Side-chain substitutions in a minibinder against a bacterial immunity protein

The starting design was a 64-residue helical minibinder, modelled with three helices lying against a bacterial Immunity protein 63 domain-containing protein.

Target sequence: MKTLAEIEAEVARLSERIAAPGNAYPTFGYSADFARPHIEIGGGQYHYVAVERGTEVFRKSTSDLDELLYWIFDGVTFSMACAYELEHRIPGQDFRRLMFSKRVELLTSIDPDMGRRGKEQIAETLRNAPFNDDRA

Starting binder sequence: ENKWEIFMRLKAMLKHEGIEITKEQASEILRKKLGIDNKIVEDMPKLEDELNDIVKEIKEILGI

Predicted starting complex, target first:
């Protein structure tokens, strides 16, 4: 298993590929509260955890480093795509079009396997909630 | 889809309007206005409509 320091270094290395801002990252080994994700290691697993007002709001656990990295960059790229969409907003268009497209671009730039996985998750989201430009 | 993502979206929307809020303010806004407490929100278009209403309200209070 990797240490917290090794995970943080790998996240920093991969983040350079997309110029990710530091405020998009999880914290490593401690909670910053406010539902911001953080990484814990215990029981032979990596944990991706969020706490708000002292209450755990989610916890995902895996022994697979690639799974943990995907969770981390899924969150990082959401944040970056959000900023991108606001800067390039197209009136009369479902805002998710730009956000989803940018997320896939960013994930692919980090790792093609992450890009493919992001596309699959977006396809599932769109099957349940298709784009709708009439709400824009 | 988690609460952190909603925080980030609200803060980004307000920042785009030139409004900076603290983490405490964002947390209270989400709890008070949307009732988002220990929930995962999966309907992003509905959430976006509600966030737009919140941003509009804040701009009105600030006189911008």
């Amino acid at each position: 298993m990797k240490t917290l320091a090794e995970i943080e270094a790998e996240v920093a290395r991969l983040s350079e590929r997309i110029a990710a801002p530091g405020n998009a990252y999880p914290t490593f080994g401690y909670s910053a509260d406010f539902a911001r994700p953080h990484i814990e290691i215990g029981g032979g697993q990596y944990h991706y955890v969020a706490v708000e007002r002292g209450t755990e709001v989610f916890r995902k656990s895996t022994s697979d480093l690639d799974e943990l990295l995907y969770w981390i960059f899924d969150g990082v790229t959401f944040s970056m795509a959000c900023a991108y969409e606001l800067e390039h907003r197209i009136p009369g268009q479902d805002f998710r079009r730009l956000m989803f497209s940018k997320r896939v671009e960013l994930l692919t730039s980090i790792d093609p396997d992450m890009g493919r996985r992001g596309k699959e998750q977006i396809a599932e989201t769109l099957r349940n909630a298709p784009f709708n430009d009439d709400r824009a | 889809e988690n609460k952190w993502e909603i925080f980030m979206r609200l803060k980004a929307m307000l920042k785009h309007e030139g409004i900076e809020i603290t983490k405490e303010q964002a947390s209270e806004i989400l709890r008070k206005k949307l009732g988002i407490d220990n929930k995962i929100v999966e309907d992003m278009p509905k959430l976006e409509d509600e966030l737009n209403d919140i941003v509009k309200e804040i701009k009105e209070i600030l006189g911008i």

Binder helix 1 ran from the target loop at Phe34 to Pro37 across a helical surface bearing Phe78, Cys82 and Leu86. Helix 2 lay beside target Phe34, Glu52 and Arg53, while helix 3 met target Phe95 among the positively charged Arg89, Arg96 and Arg135. All structures and effects on binding were computed, not measured. Each variant was made from, and compared with, the best design so far, called the template.

Met8Val, in helix 1, improved the modelled interface. The methionine had only grazed target Asn23, Ser79 and Cys82, whereas valine settled against target Phe78 and Ser79. Binder Arg31 also came against target Arg53, although binder Asn2 and Lys3 lost some packing. The compact side chain probably fitted this helical surface better, and Val8 was carried forward.

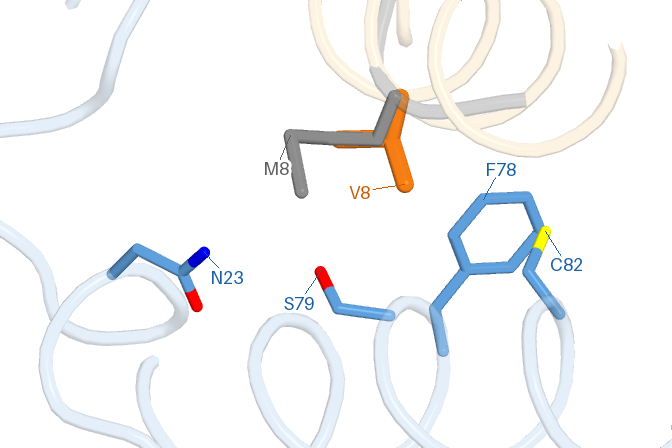
Met8Val, with the old side chain in gray, the new one in orange, and target Asn23, Phe78, Ser79 and Cys82 in blue. The close-ups each come from a single predicted structure, whose polar contacts are dashed; the text follows the consensus of the predictions, so the two can differ.

Lys23Asn, in helix 2, was favored by the calculation and joined the template. Both side chains rested on target Phe34, so the local contact did not explain the gain. Elsewhere, binder Lys3 and Phe7 gained packing against target Glu52, and Phe7 against target Phe34, while binder Met44 left target Phe78. A small shift in seating may have been responsible.

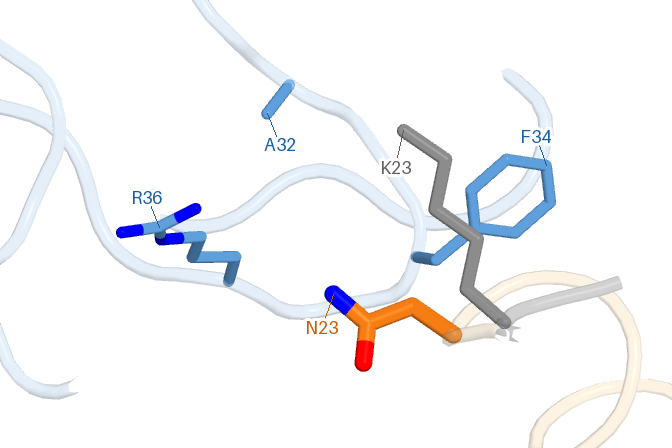
Lys23Asn beside target Ala32, Phe34 and Arg36.

With Glu48Leu, in helix 3, the modelled interface deteriorated sharply. Glutamate had both lain against target Phe95 and formed a salt bridge with target Arg89. Leucine kept only the packing, and binder Pro45 also lost contact with target Arg96. A hydrocarbon side chain cannot compensate a nearby arginine's charge, which probably explained the cost. Glu48 was retained.

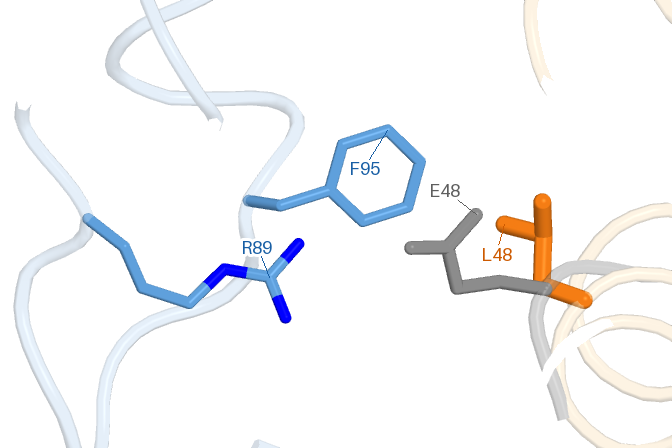
Glu48Leu with target Arg89 and Phe95.

Val8Gln left the modelled interface about the same, and valine stayed. Glutamine preserved the contact with target Phe78 and hydrogen-bonded to target Ser79, while binder Ala12 came against target Cys82. Small size was therefore apparently not required. What valine and glutamine shared, and methionine had lacked, was firm engagement of Phe78 and Ser79.

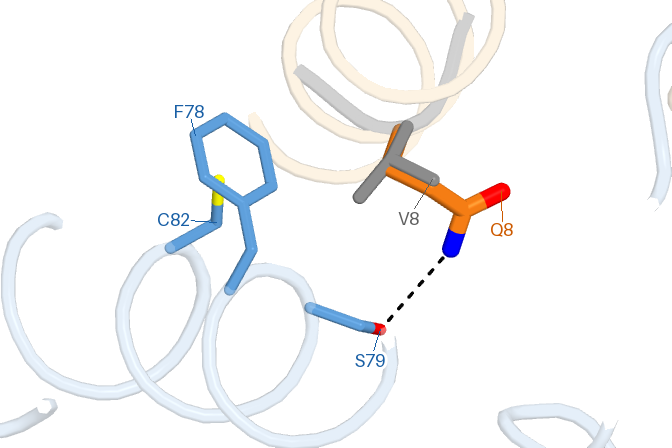
Val8Gln with target Phe78, Ser79 and Cys82.

The calculation favored Glu1Met, at the binder's N-terminus. In the template, glutamate had touched target Phe58 and paired with target Lys60; methionine lay against target Phe78 instead. Binder Asn2, Lys3 and Asn38 also gained contacts with target Phe58, Ala35 and Val57, respectively. A flexible nonpolar chain suits an aromatic face, and the new packing seemingly outweighed the lost salt bridge. Met1 was kept.

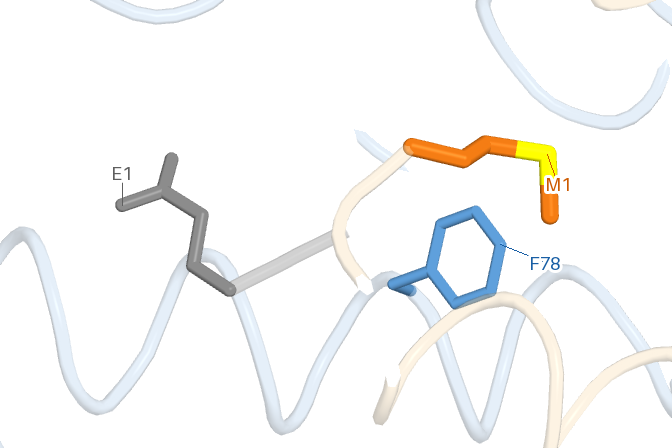
Glu1Met near target Phe78, with the old binder laid onto the new pose.

Pro45Leu, in helix 3, made little difference to the calculation and was not adopted. Proline had contacted target Arg96 and Arg135, with a backbone hydrogen bond to the latter. Leucine extended the packing to target Asp94 and Phe95 but lost that bond, so gain and loss may have cancelled.

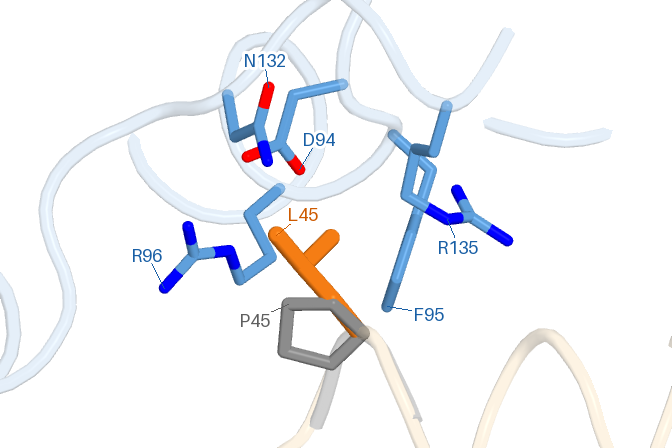
Pro45Leu among target Asp94, Phe95, Arg96, Asn132 and Arg135.

Met13Val, in helix 1, was neither favored nor disfavored, so methionine remained. Either side chain reached target Leu86, and with valine binder Arg9 touched it as well. A shorter nonpolar group appeared sufficient for this hydrophobic contact.

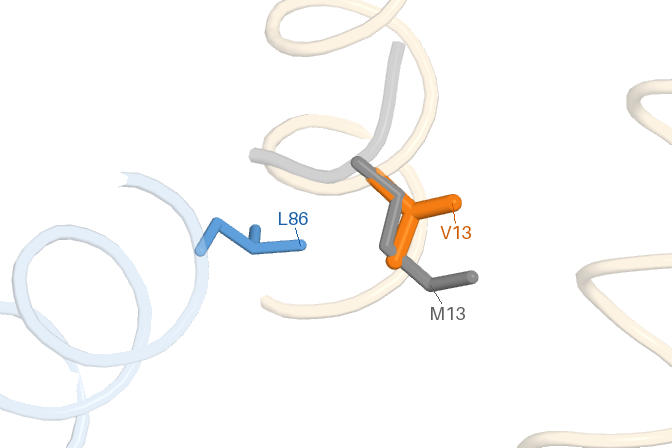
Met13Val opposite target Leu86.

With Pro45Trp the modelled interface was essentially unchanged, and proline stayed. Tryptophan hydrogen-bonded to target Asp94 and spread over Asp94, Phe95, Arg135 and Ala136, but gave up the contact with target Arg96 and the backbone bond to Arg135. As with leucine, covering more surface here brought no net predicted benefit.

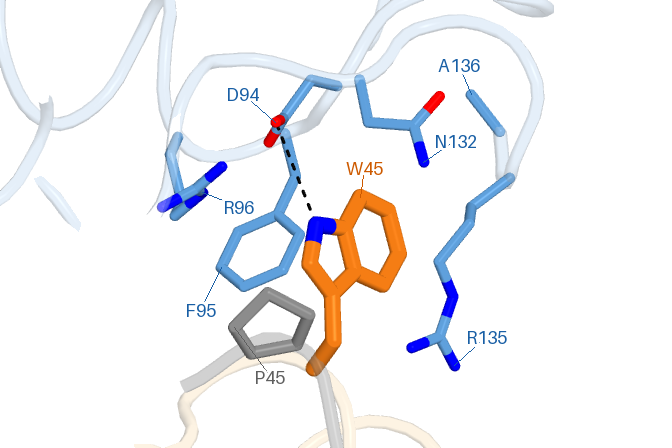
Pro45Trp among target Asp94, Phe95, Arg96, Arg135 and Ala136.

Trp4His, in helix 1, came out level with the template and was set aside. Tryptophan had lain along target Ala35, Arg36 and Pro37. Histidine no longer reached Arg36, but kept Ala35 and Pro37 and hydrogen-bonded to the Ala35 backbone, which perhaps made up for its smaller ring.

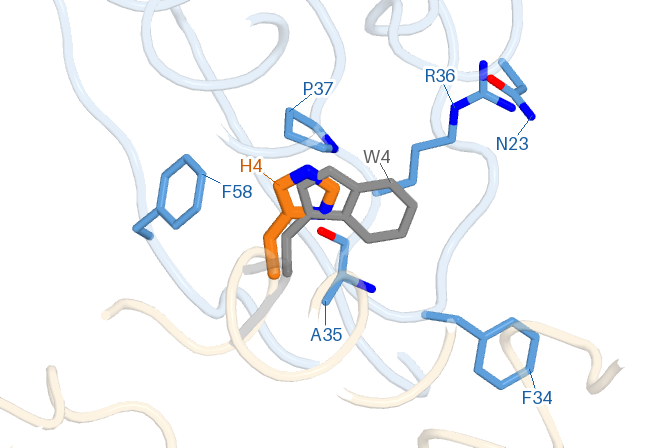
Trp4His beside target Phe34, Ala35, Arg36 and Pro37.

Glu24Phe, in helix 2, had no appreciable effect on the modelled interface, and glutamate was retained. Both residues leaned on target Phe34. Pairing aromatic rings can be favorable, but the phenylalanine found no partner beyond the one glutamate already had.

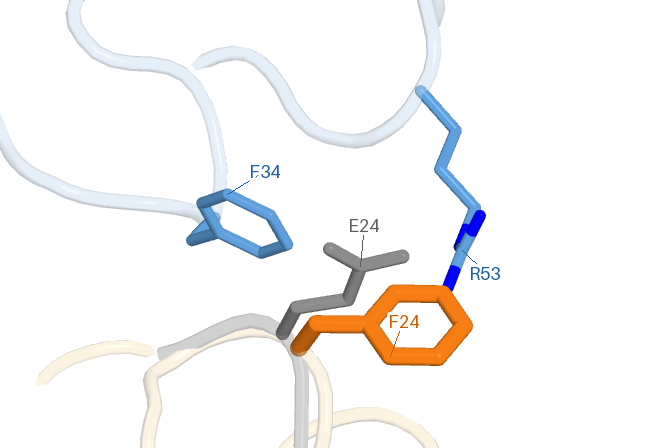
Glu24Phe with target Phe34 and Arg53.

With Phe7Ile, in helix 1, the modelled interface improved, and Ile7 entered the template. Phenylalanine had pressed against target Phe34 and Glu52, whereas isoleucine only brushed target Phe34 and Ala35. Binder Asn23 also lost its contact with Phe34. These losses did not account for the gain; relief of crowding was one possible reason.

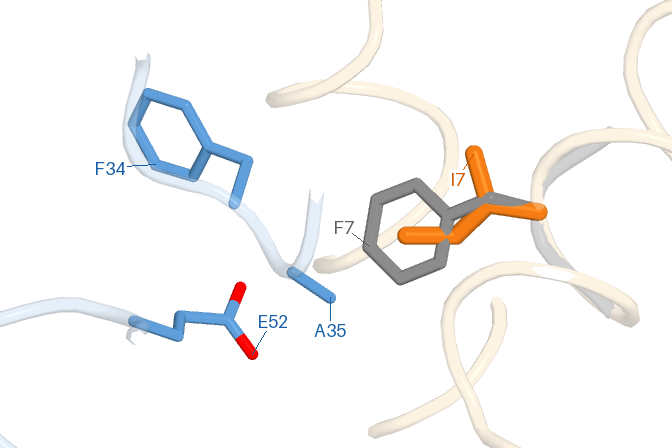
Phe7Ile near target Phe34, Ala35 and Glu52.

The charge reversal Glu28Lys, in helix 2, was roughly neutral in the calculation and was not kept. The glutamate's salt bridge to target Arg53 disappeared, and lysine found no lasting partner. However, binder Asp37 now paired with Arg53 and binder Arg31 rested against it, suggesting that neighbors could take over this interaction.

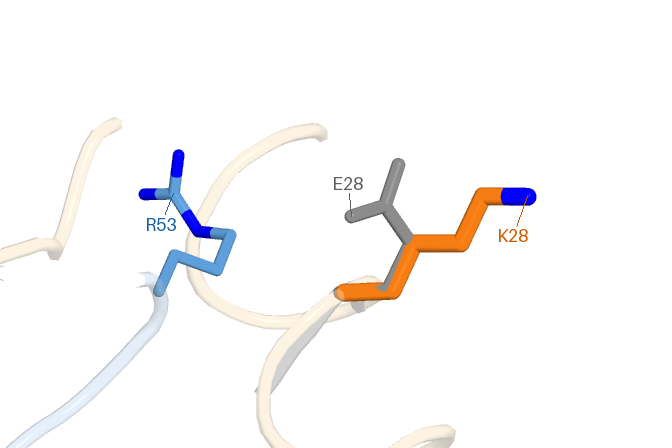
Glu28Lys with target Arg53.

Met13Ile left the modelled interface much as it was, and the template stood. Isoleucine met target Leu86 just as methionine and valine had. The site seemed indifferent to length and branching among these nonpolar side chains.

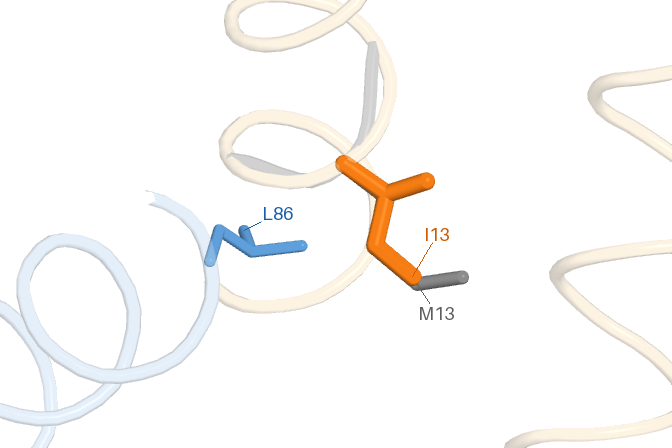
Met13Ile opposite target Leu86.

Trp4Arg was disfavored by the calculation, so tryptophan stayed. Arginine held on to target Ala35 and Pro37 and hydrogen-bonded to the backbone of target Gly75, but lost target Arg36. Binder Lys3 also left Ala35, although binder Asn23 regained target Phe34. Since histidine had lost Arg36 without penalty, the likelier causes were a positive charge near that arginine or the absence of an aromatic ring.

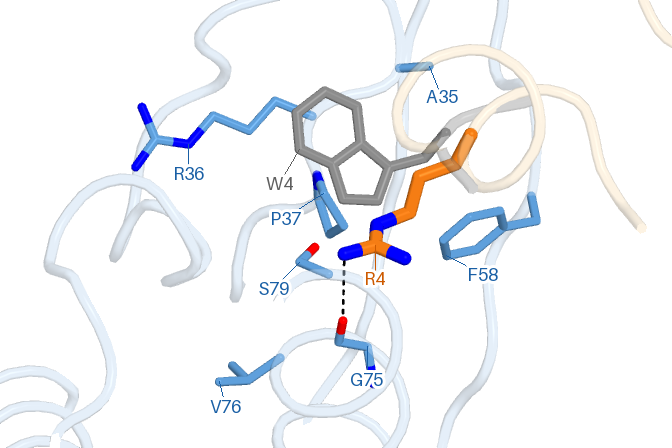
Trp4Arg among target Ala35, Arg36, Pro37 and Gly75.

After Glu5Asn, in helix 1, the modelled interface neither improved nor deteriorated, and glutamate remained. Asparagine kept the packing against target Phe78 while removing a negative charge close to target Asp74. That apparent repulsion had probably cost little.

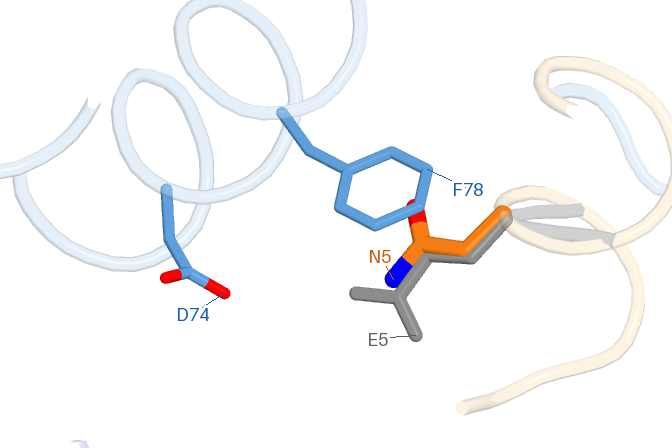
Glu5Asn with target Asp74 and Phe78.

The calculation was indifferent to Glu17Asp, in helix 1, which was not adopted. Neither acid made a persistent contact with the target. The salt bridge from binder Glu28 to target Arg53 was lost in this variant, again suggesting that it was dispensable.

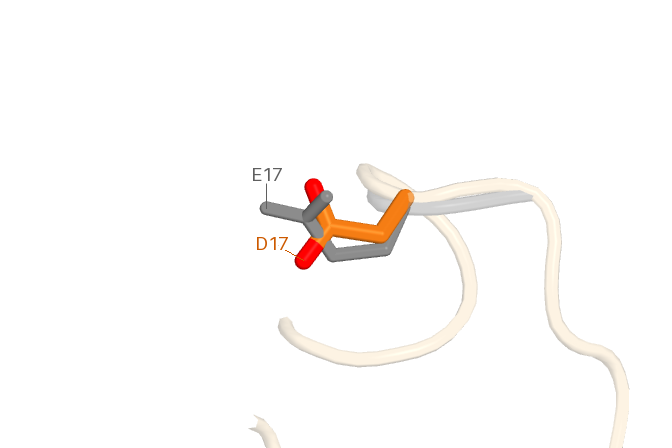
Glu17Asp, with no target residue close enough to be drawn.

Asn38Ser, in the loop before helix 3, produced no clear change in the modelled interface, and asparagine stayed. Both small polar residues sat against target Val57 on a strand, so shortening the side chain preserved the existing contact.

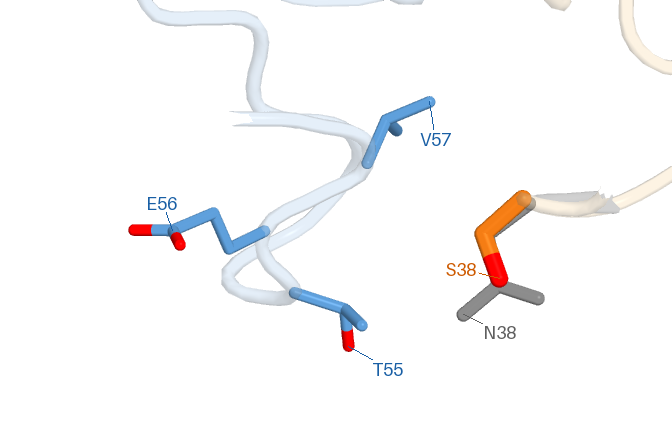
Asn38Ser beside target Thr55, Glu56 and Val57.

The best design overall was Glu1Met/Phe7Ile/Met8Val/Lys23Asn. The calculation favored it over the starting design by a large margin, and its interface was predicted with confidence.

Final binder sequence: MNKWEIIVRLKAMLKHEGIEITNEQASEILRKKLGIDNKIVEDMPKLEDELNDIVKEIKEILGI

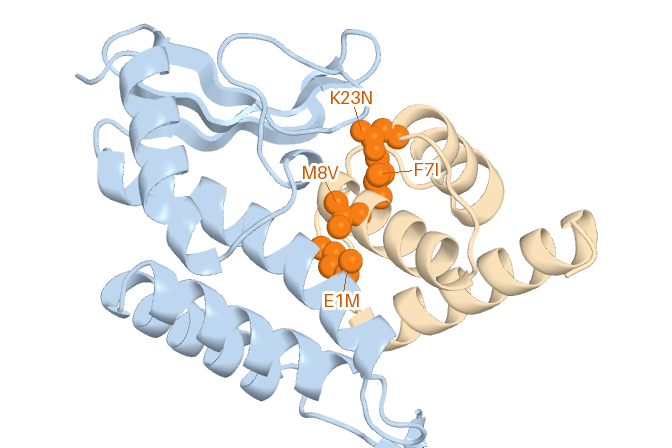
The whole final complex, with the target in pale blue, the binder in pale orange and the side chains of Glu1Met/Phe7Ile/Met8Val/Lys23Asn as orange spheres.

For this target, the predictions most clearly favored an acid at binder position 48, able to pair with target Arg89 while lying against Phe95. Around target Phe78, they favored nonpolar methionine at binder position 1 and a residue at position 8 that also engaged target Ser79, either valine or glutamine. Binder position 4 did best with an aromatic ring, tryptophan or histidine, against target Ala35 and Pro37. Near target Phe34, the smaller isoleucine and asparagine were preferred at binder positions 7 and 23, for reasons the contacts left uncertain.

Binder position 13 accepted each nonpolar residue tried against target Leu86, and positions 5, 17, 28 and 38 tolerated their substitutions. Extra hydrophobic bulk at positions 24 and 45 brought no predicted gain. The changes the predictions argued against were trading the charge at position 48 for packing alone, and placing arginine at position 4 beside the target loop that carried Arg36.